The target is a DUF413 domain-containing protein from Cellvibrio, and the sequence used may cover just one domain of it. The site is a mostly helical surface, with an aliphatic patch bordered by polar and charged side chains and an adjoining loop.

Target sequence: MLPREHYLKQTFQDAVNFPEGFEKGGLSDIQARLVRKHGALINAITQEEVSDPTTDDLHILKVVANQSVPKSPIEQAWIKYLSIVKARQAAAPAKVSKPKAPKTKAAEPAAAETAAKTVKKTKKTEAS

Starting antibody Fv: VH: QVQLQESGPGLVKPSQTLSLTCSFSGFSLSEILVDVGWIRQPSGKGLEWLAYITYEDKIYYNPSLKSRLTISKDTSKNQVSLKITSVTAADTAVYFCARIYIAQIGYWGQGTLVTVSS VL: DIQMTQSTSSLSASVGDRVTITCRASQRVGVYLAWYQQKPGKAVKLLIYYTNSLQSGVPSRFSGSGSGTDYTLTISSLQQEDFATYFCQQRYGRPWTFGQGTKLEIK

Predicted structure:
Amino acid sequence: MLPREHYLKQTFQDAVNFPEGFEKGGLSDIQARLVRKHGALINAITQEEVSDPTTDDLHILKVVANQSVPKSPIEQAWIKYLSIVKARQAAAPAKVSKPKAPKTKAAEPAAAETAAKTVKKTKKTEAS
Amino acid sequence: QVQLQESGPGLVKPSQTLSLTCSFSGFSLSEILVDVGWIRQPSGKGLEWLAYITYEDKIYYNPSLKSRLTISKDTSKNQVSLKITSVTAADTAVYFCARIYIAQIGYWGQGTLVTVSS
Amino acid sequence: DIQMTQSTSSLSASVGDRVTITCRASQRVGVYLAWYQQKPGKAVKLLIYYTNSLQSGVPSRFSGSGSGTDYTLTISSLQQEDFATYFCQQRYGRPWTFGQGTKLEIK
């Protein structure tokens, strides 16, 4: 549990869903600014990691759950952000975050793996 | 409609590994903000949170049981599994899976009884 | 771990009664307090989250209150279907912990 101020100091980014930035991904300039400024806090609230949430912070959860309408530009921007993320997940449902990705980028080519996987890793290792 | 269903062995001998599976319908484990976890209740006793796995595959274990627990998620099968190693009679309980959505544990399975006995 | 204590394990009441069930945390849990209903052979049901927010589809006769360490669930006019076991849960600190439950029985 960390205070809300901790998260407000962080700039929110989502390179997976917005590889060219929020504006090119469909948010207005104002919406992108609000998501960058508030997104870390909102994300932490949804994960129950904030020690001192305000009533307004908790209202965001009701809006995300369709139990209340958005009442602020921050909430409207966040709902737009989530709608784009959900649309991109629907377009590519086979993509799942996997924690078993190799941690070392300089790992040696695996000897017992499939030939296609070994060839790709060998070329990447050589280039660096 | 959202439904969760536990599947387990019913009876497990001491020192063996207890394996549980939760199957989901009415939602997908690939959805953002959807986390899934396991809770147990020994007969006539309170509820104990065991583990959960987030939509981003982050895992949280109950520290008192952490060395014996493994949770895993299979999004293609829409299933979450829990293993408990080295079971004893103290692990006899009804085991529930539950969906955590936006900090709300609004959907639970019916529970499956697991008895640890010789 | 944060301990959740429901001092009353069993409570007898009649249809129409006002019932109050209490829960105490071993340290402050702020807003992060929920209430659940458990009936044999049925899925556990969330009633109240964040201390006093009523879950969708839960009758308005259920309400929650409290702050800091002391919390209550109130049923304003008990119905036949309300006879069940009720337990509180904190989500302020991991591991998330539950009270031992209060069984509400028909008198």

Every structure and binding effect described here was predicted by computation, and none was measured. Numbering runs sequentially along each chain and follows no antibody scheme.

In the starting model, heavy-chain Ile102 rested on the target's Leu61, Val64 and Ala65. Target Glu48 was surrounded by heavy-chain Ala103 and light-chain Tyr32, Tyr50 and Arg91. Each variant was made from the best design so far, the incumbent.

## Variant 1

Heavy-chain Tyr60→Arg + Ile102→Asp ranked far worse than the starting design. Tyr60, in CDR-H2, had made no stable target contact, whereas Ile102, in CDR-H3, had covered the aliphatic patch. The variant could not be placed reliably on the target. Burying a carboxylate against nonpolar residues was the likely problem, although the two changes were not separated.

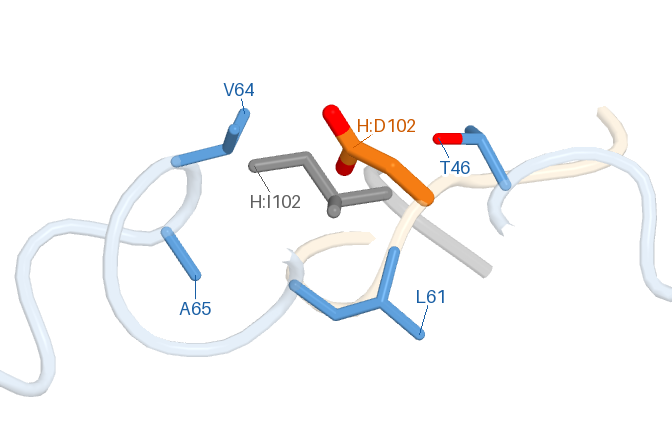
Heavy-chain Ile102→Asp near target Thr46, Leu61, Val64 and Ala65, with the old side chain gray, the new one orange and target residues blue. Only one of the repeated predictions is pictured each time, with dashes for its possible hydrogen bonds; the text follows the consensus of the predictions, so the two can differ.

## Variant 2

On its own, heavy-chain Ala103→Ile was predicted to be strongly deleterious. This CDR-H3 alanine had sat against target Glu48, and with isoleucine no dependable binding mode emerged. There was probably room for a methyl group here, but not for a larger, branched side chain.

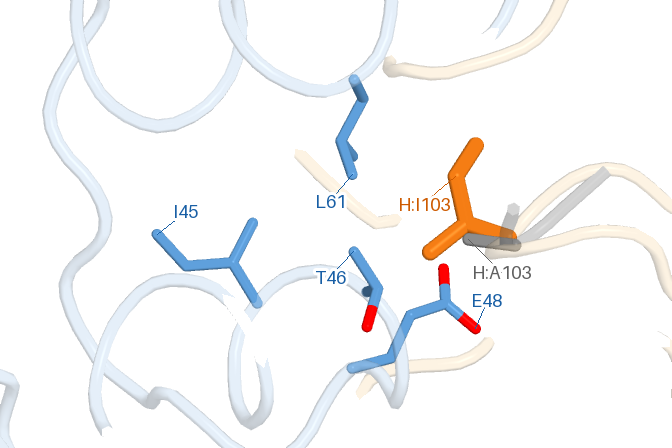
Heavy-chain Ala103→Ile overlaid on the earlier pose, with target Ile45, Thr46, Glu48 and Leu61.

## Variant 3

Heavy-chain Leu33→Tyr scored above the starting design and became the incumbent. The CDR-H1 leucine had only grazed target Thr46, Val64 and Leu82. Tyrosine settled against all of them and hydrogen-bonded to target Asn43, while the Fv shifted and heavy-chain Ile32 lost touch with target Val85. The ring apparently filled space that leucine had left open, and its hydroxyl suited the polar rim.

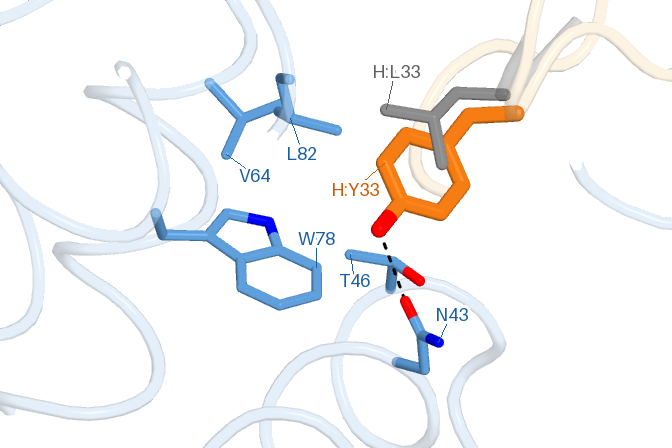
Heavy-chain Leu33→Tyr among target Asn43, Thr46, Val64, Trp78 and Leu82.

## Variant 4

With heavy-chain Ile32→Gln + Ala103→Ile, the design scored far below the incumbent. Ile32 had leaned on target Lys86 and Ala103 on Glu48, but the new complex was too uncertain to read contacts from. Since Ala103→Ile had been so damaging alone, it could have accounted for the result without any contribution from the glutamine.

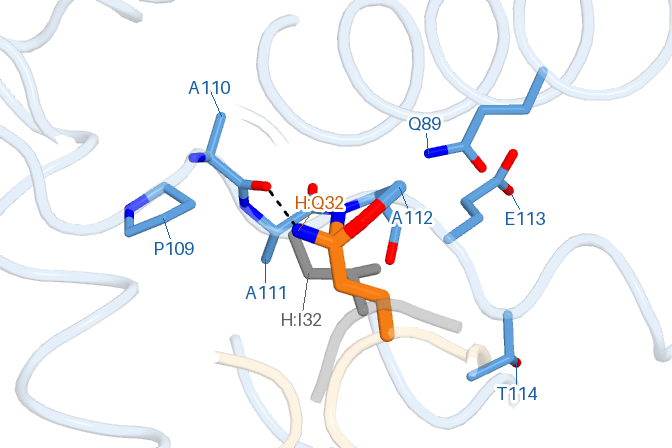
Heavy-chain Ile32→Gln with target Gln89 and the stretch from Pro109 to Thr114.

## Variant 5

Heavy-chain Tyr33→Leu + light-chain Arg91→Tyr was predicted to weaken binding greatly. The first change undid the earlier gain, and the second removed the CDR-L3 salt bridge to target Glu48, which a neutral tyrosine cannot form. No reliable pose remained, and both losses plausibly contributed.

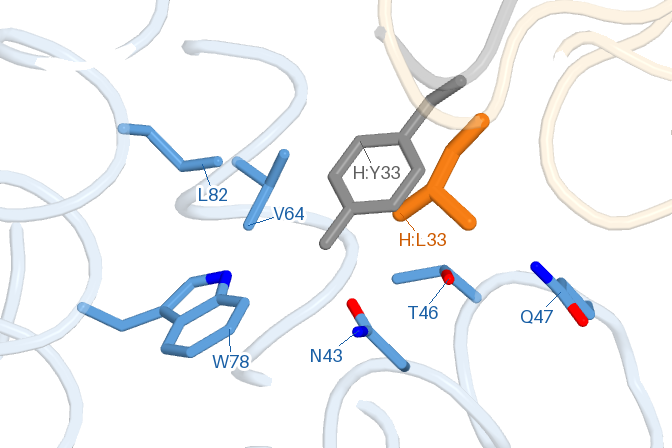
Heavy-chain Tyr33→Leu overlaid on the earlier pose, with target Asn43, Thr46, Val64 and Leu82.

## Variant 6

After heavy-chain Ile102→Leu + light-chain Ser53→Asn, the modelled interface improved, and both changes were carried forward. Leucine kept isoleucine's contacts with target Thr46, Leu61 and Val64, though not Ala65. In CDR-L2, serine had scarcely reached target Lys62, whereas the longer asparagine hydrogen-bonded to it. The pose also shifted, bringing light-chain Tyr92 against target Ser51. The new hydrogen bond was an attractive explanation, but neither change was tested alone.

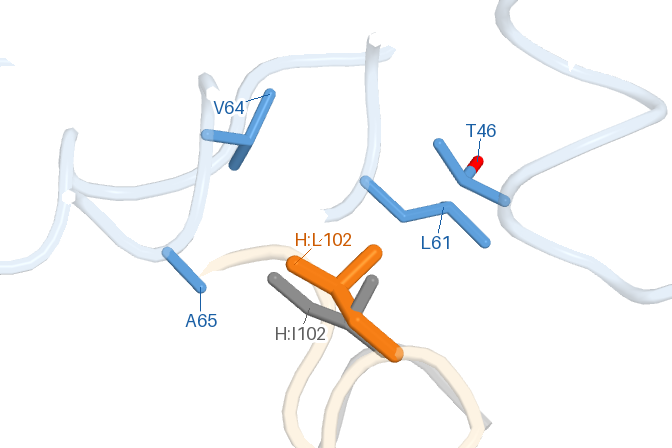
Heavy-chain Ile102→Leu with target Thr46, Leu61, Val64 and Ala65, the old binder superposed on the new pose.

## Variant 7

Heavy-chain Tyr101→Lys + light-chain Tyr32→Ile ranked far worse. In CDR-L1, Tyr32 had lain against target Met1, Glu48 and Pro53 and hydrogen-bonded to the backbone of Val50. Isoleucine retained only Met1 and Glu48, and the Fv bound in a different pose. Heavy-chain Tyr101 had made only glancing contacts, and lysine made no lasting ones, so the light-chain ring and hydroxyl were probably the greater loss.

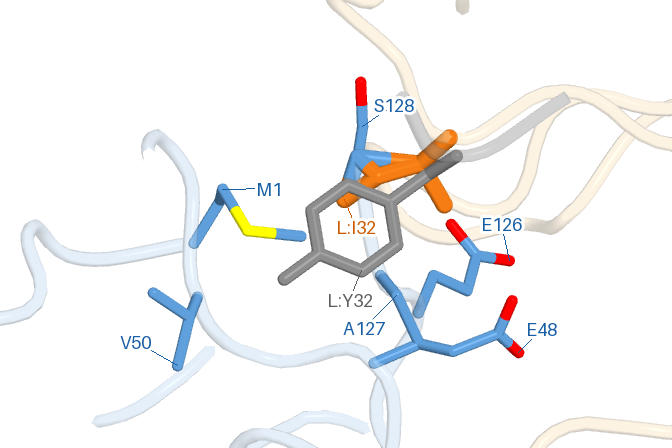
Light-chain Tyr32→Ile near target Met1, Glu48 and Val50, the old binder superposed on the new pose.

## Variant 8

With heavy-chain Tyr55→Lys + Leu102→Gly, the modelled interface deteriorated sharply. Tyr55, in CDR-H2, had rested on target Lys105, and its replacement found no steady partner. Glycine only brushed target Thr46 and Leu61 and lost Val64, and the pose changed. As in variant 1, uncovering the aliphatic patch seemed the main cost, though the lysine may have added to it.

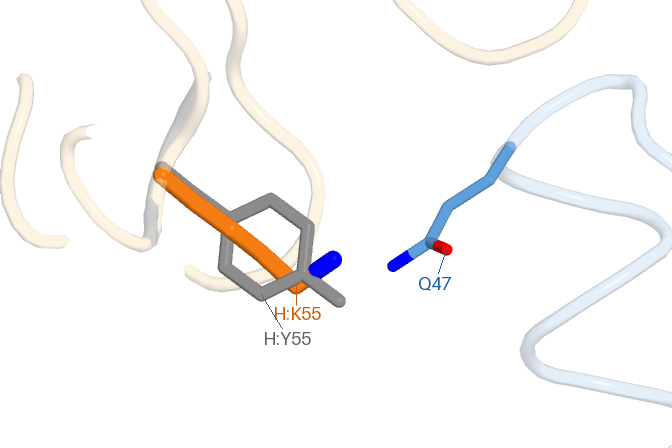
Heavy-chain Tyr55→Lys near target Gln47, the old binder superposed on the new pose.

## Variant 9

Heavy-chain Tyr33→Leu + Gln104→Asn scored far below the incumbent. Tyrosine's packing against target Thr46, Val64 and Leu82 dwindled to a marginal contact with Val64, and the shorter amide at 104 lost its light touch on target Ala65 and Gln67.

As the Fv shifted, heavy-chain Tyr101 gained a hydrogen bond to the target's Val64 backbone, but heavy-chain Glu56 lost one to Gln47 and light-chain Val31 left Leu58. This fitted an anchoring role for Tyr33 without excluding a cost at 104.

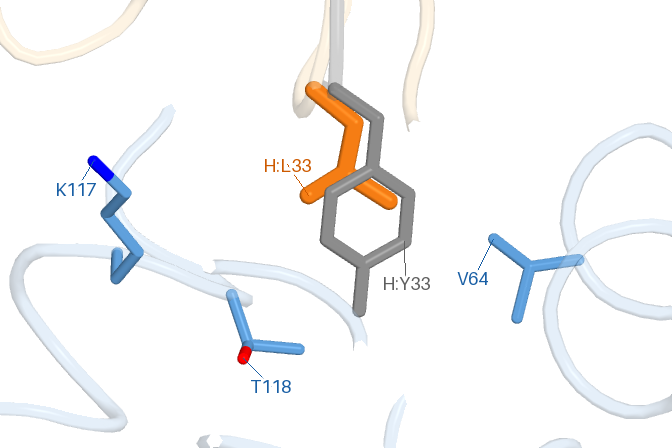
Heavy-chain Tyr33→Leu with target Val64, Lys117 and Thr118, the old binder superposed on the new pose.

## Variant 10

Light-chain Ser56→Ala + Tyr92→Gly was predicted to be roughly neutral, so the incumbent stayed. Position 56 had no steady target contact with either side chain. Tyr92 had covered target Met1 and Ser51, while glycine hardly reached Met1. Either that packing mattered little, or it was offset by a hydrogen bond between heavy-chain Gln104 and target Gln67 that appeared in the shifted pose.

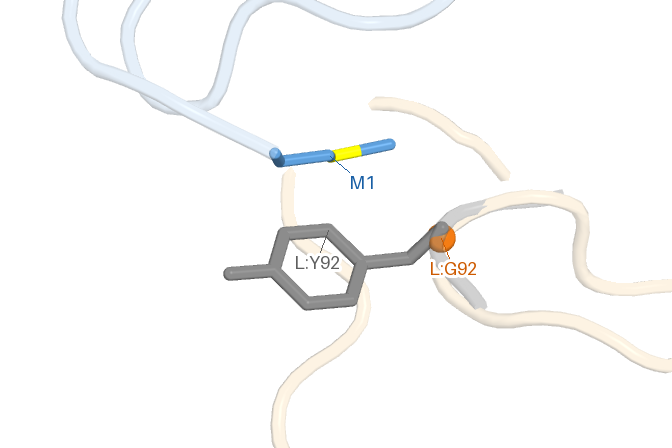
Light-chain Tyr92→Gly beside target Met1, the old binder superposed on the new pose.

## Variant 11

Heavy-chain Ile32→Ala + Tyr55→Phe ranked worse. The old side chains had touched target Ala106 and Lys105, respectively, and neither replacement held a contact. The pose moved, and heavy-chain Tyr33 came away from target Leu82. Trimming these peripheral residues may have loosened the packing nearby, but the cost could not be assigned to either one.

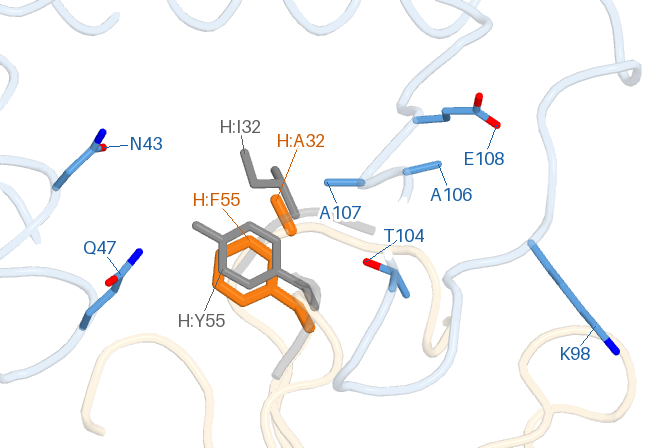
Heavy-chain Ile32→Ala + Tyr55→Phe with target Asn43, Gln47, Lys98 and Ala106.

## Variant 12

Light-chain Ser56→Val + Arg91→Asp was predicted to be highly deleterious. Ser56 had no stable partner on the target, but Arg91 had been paired with Glu48, and the variant gave no trustworthy pose. Replacing that salt bridge with two like charges was the most probable cause.

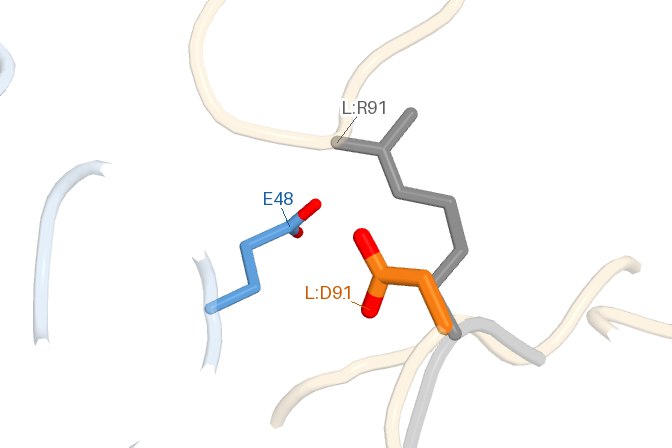
Light-chain Arg91→Asp overlaid on the earlier pose, with target Glu48.

## Variant 13

Heavy-chain Gln104→Asn + light-chain Arg91→Tyr ranked far worse than the incumbent. Gln104 had merely skimmed target Ala65 and Gln67, while Arg91 had supplied both packing and a countercharge for Glu48. The complex could not be modelled with confidence. The lost charge was again the leading suspect, although Arg91 was never changed alone and Gln104→Asn had also featured in variant 9.

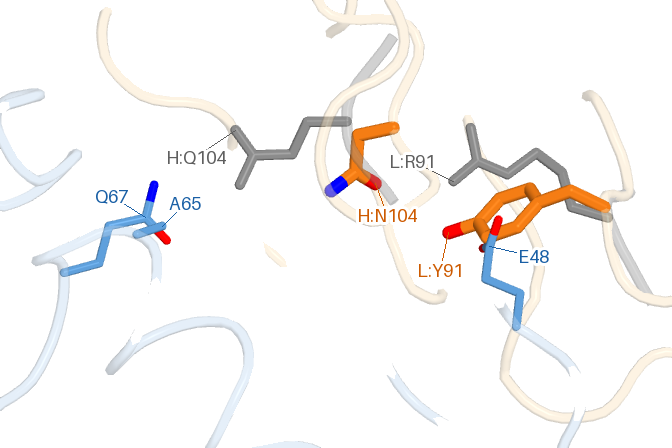
Light-chain Arg91→Tyr + heavy-chain Gln104→Asn with target Glu48, Ala65 and Gln67.

## Variant 14

Heavy-chain Asp35→Asn + Val36→Ala was predicted to strengthen binding greatly, and the pair was kept. Neither CDR-H1 residue had made a steady target contact before. In the new, different pose, Asn35 hydrogen-bonded to target Gln47, while Ala36 still had no partner there.

A neutral amide can both donate and accept hydrogen bonds and costs less to desolvate than a carboxylate, which may have suited Gln47. Alanine might also have let the loop settle differently, so the credit belonged to the pair.

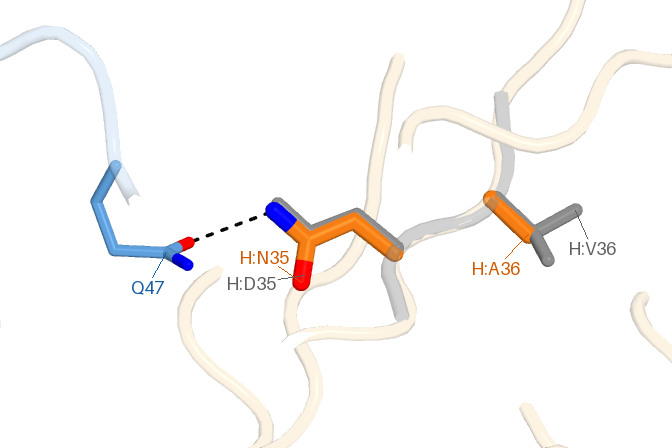
Heavy-chain Asp35→Asn + Val36→Ala with target Gln47, the old binder superposed on the new pose.

## The resulting design

Variant 14 was the best overall and ranked far better than the start, with a confidently predicted interface. It carried heavy-chain Leu33→Tyr + Asp35→Asn + Val36→Ala + Ile102→Leu and light-chain Ser53→Asn.

Final sequence: VH: QVQLQESGPGLVKPSQTLSLTCSFSGFSLSEIYVNAGWIRQPSGKGLEWLAYITYEDKIYYNPSLKSRLTISKDTSKNQVSLKITSVTAADTAVYFCARIYLAQIGYWGQGTLVTVSS VL: DIQMTQSTSSLSASVGDRVTITCRASQRVGVYLAWYQQKPGKAVKLLIYYTNNLQSGVPSRFSGSGSGTDYTLTISSLQQEDFATYFCQQRYGRPWTFGQGTKLEIK

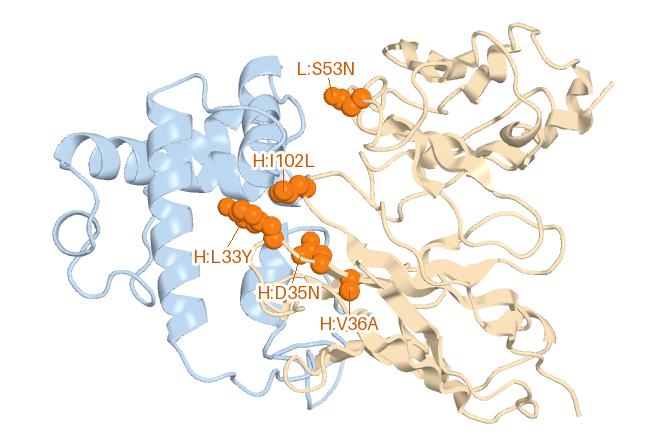
The final complex, with the target pale blue, the binder pale orange and side chains that differ from the start as orange spheres.

On the heavy chain, the predictions favored an aliphatic residue at 102, covering target Thr46, Leu61, Val64 and Ala65, and a small one at 103. They also favored tyrosine at 33, the only gain traced to a single change. In the final model it lay against target Thr46, Val64 and Leu82 and hydrogen-bonded to Asn43 and Trp78.

Around target Glu48, the favored designs kept light-chain Arg91 as a countercharge, flanked by light-chain Tyr32 and Tyr50, the latter never varied. At the polar edges they had neutral amides, heavy-chain Asn35 for target Gln47 and light-chain Asn53 for target Lys62, each introduced with a companion change.

The predictions argued against aspartate or glycine at heavy-chain 102, bulk at heavy-chain 103, and the loss of heavy-chain Tyr33, light-chain Tyr32 or the positive charge at light-chain 91, though most of that evidence came from paired changes.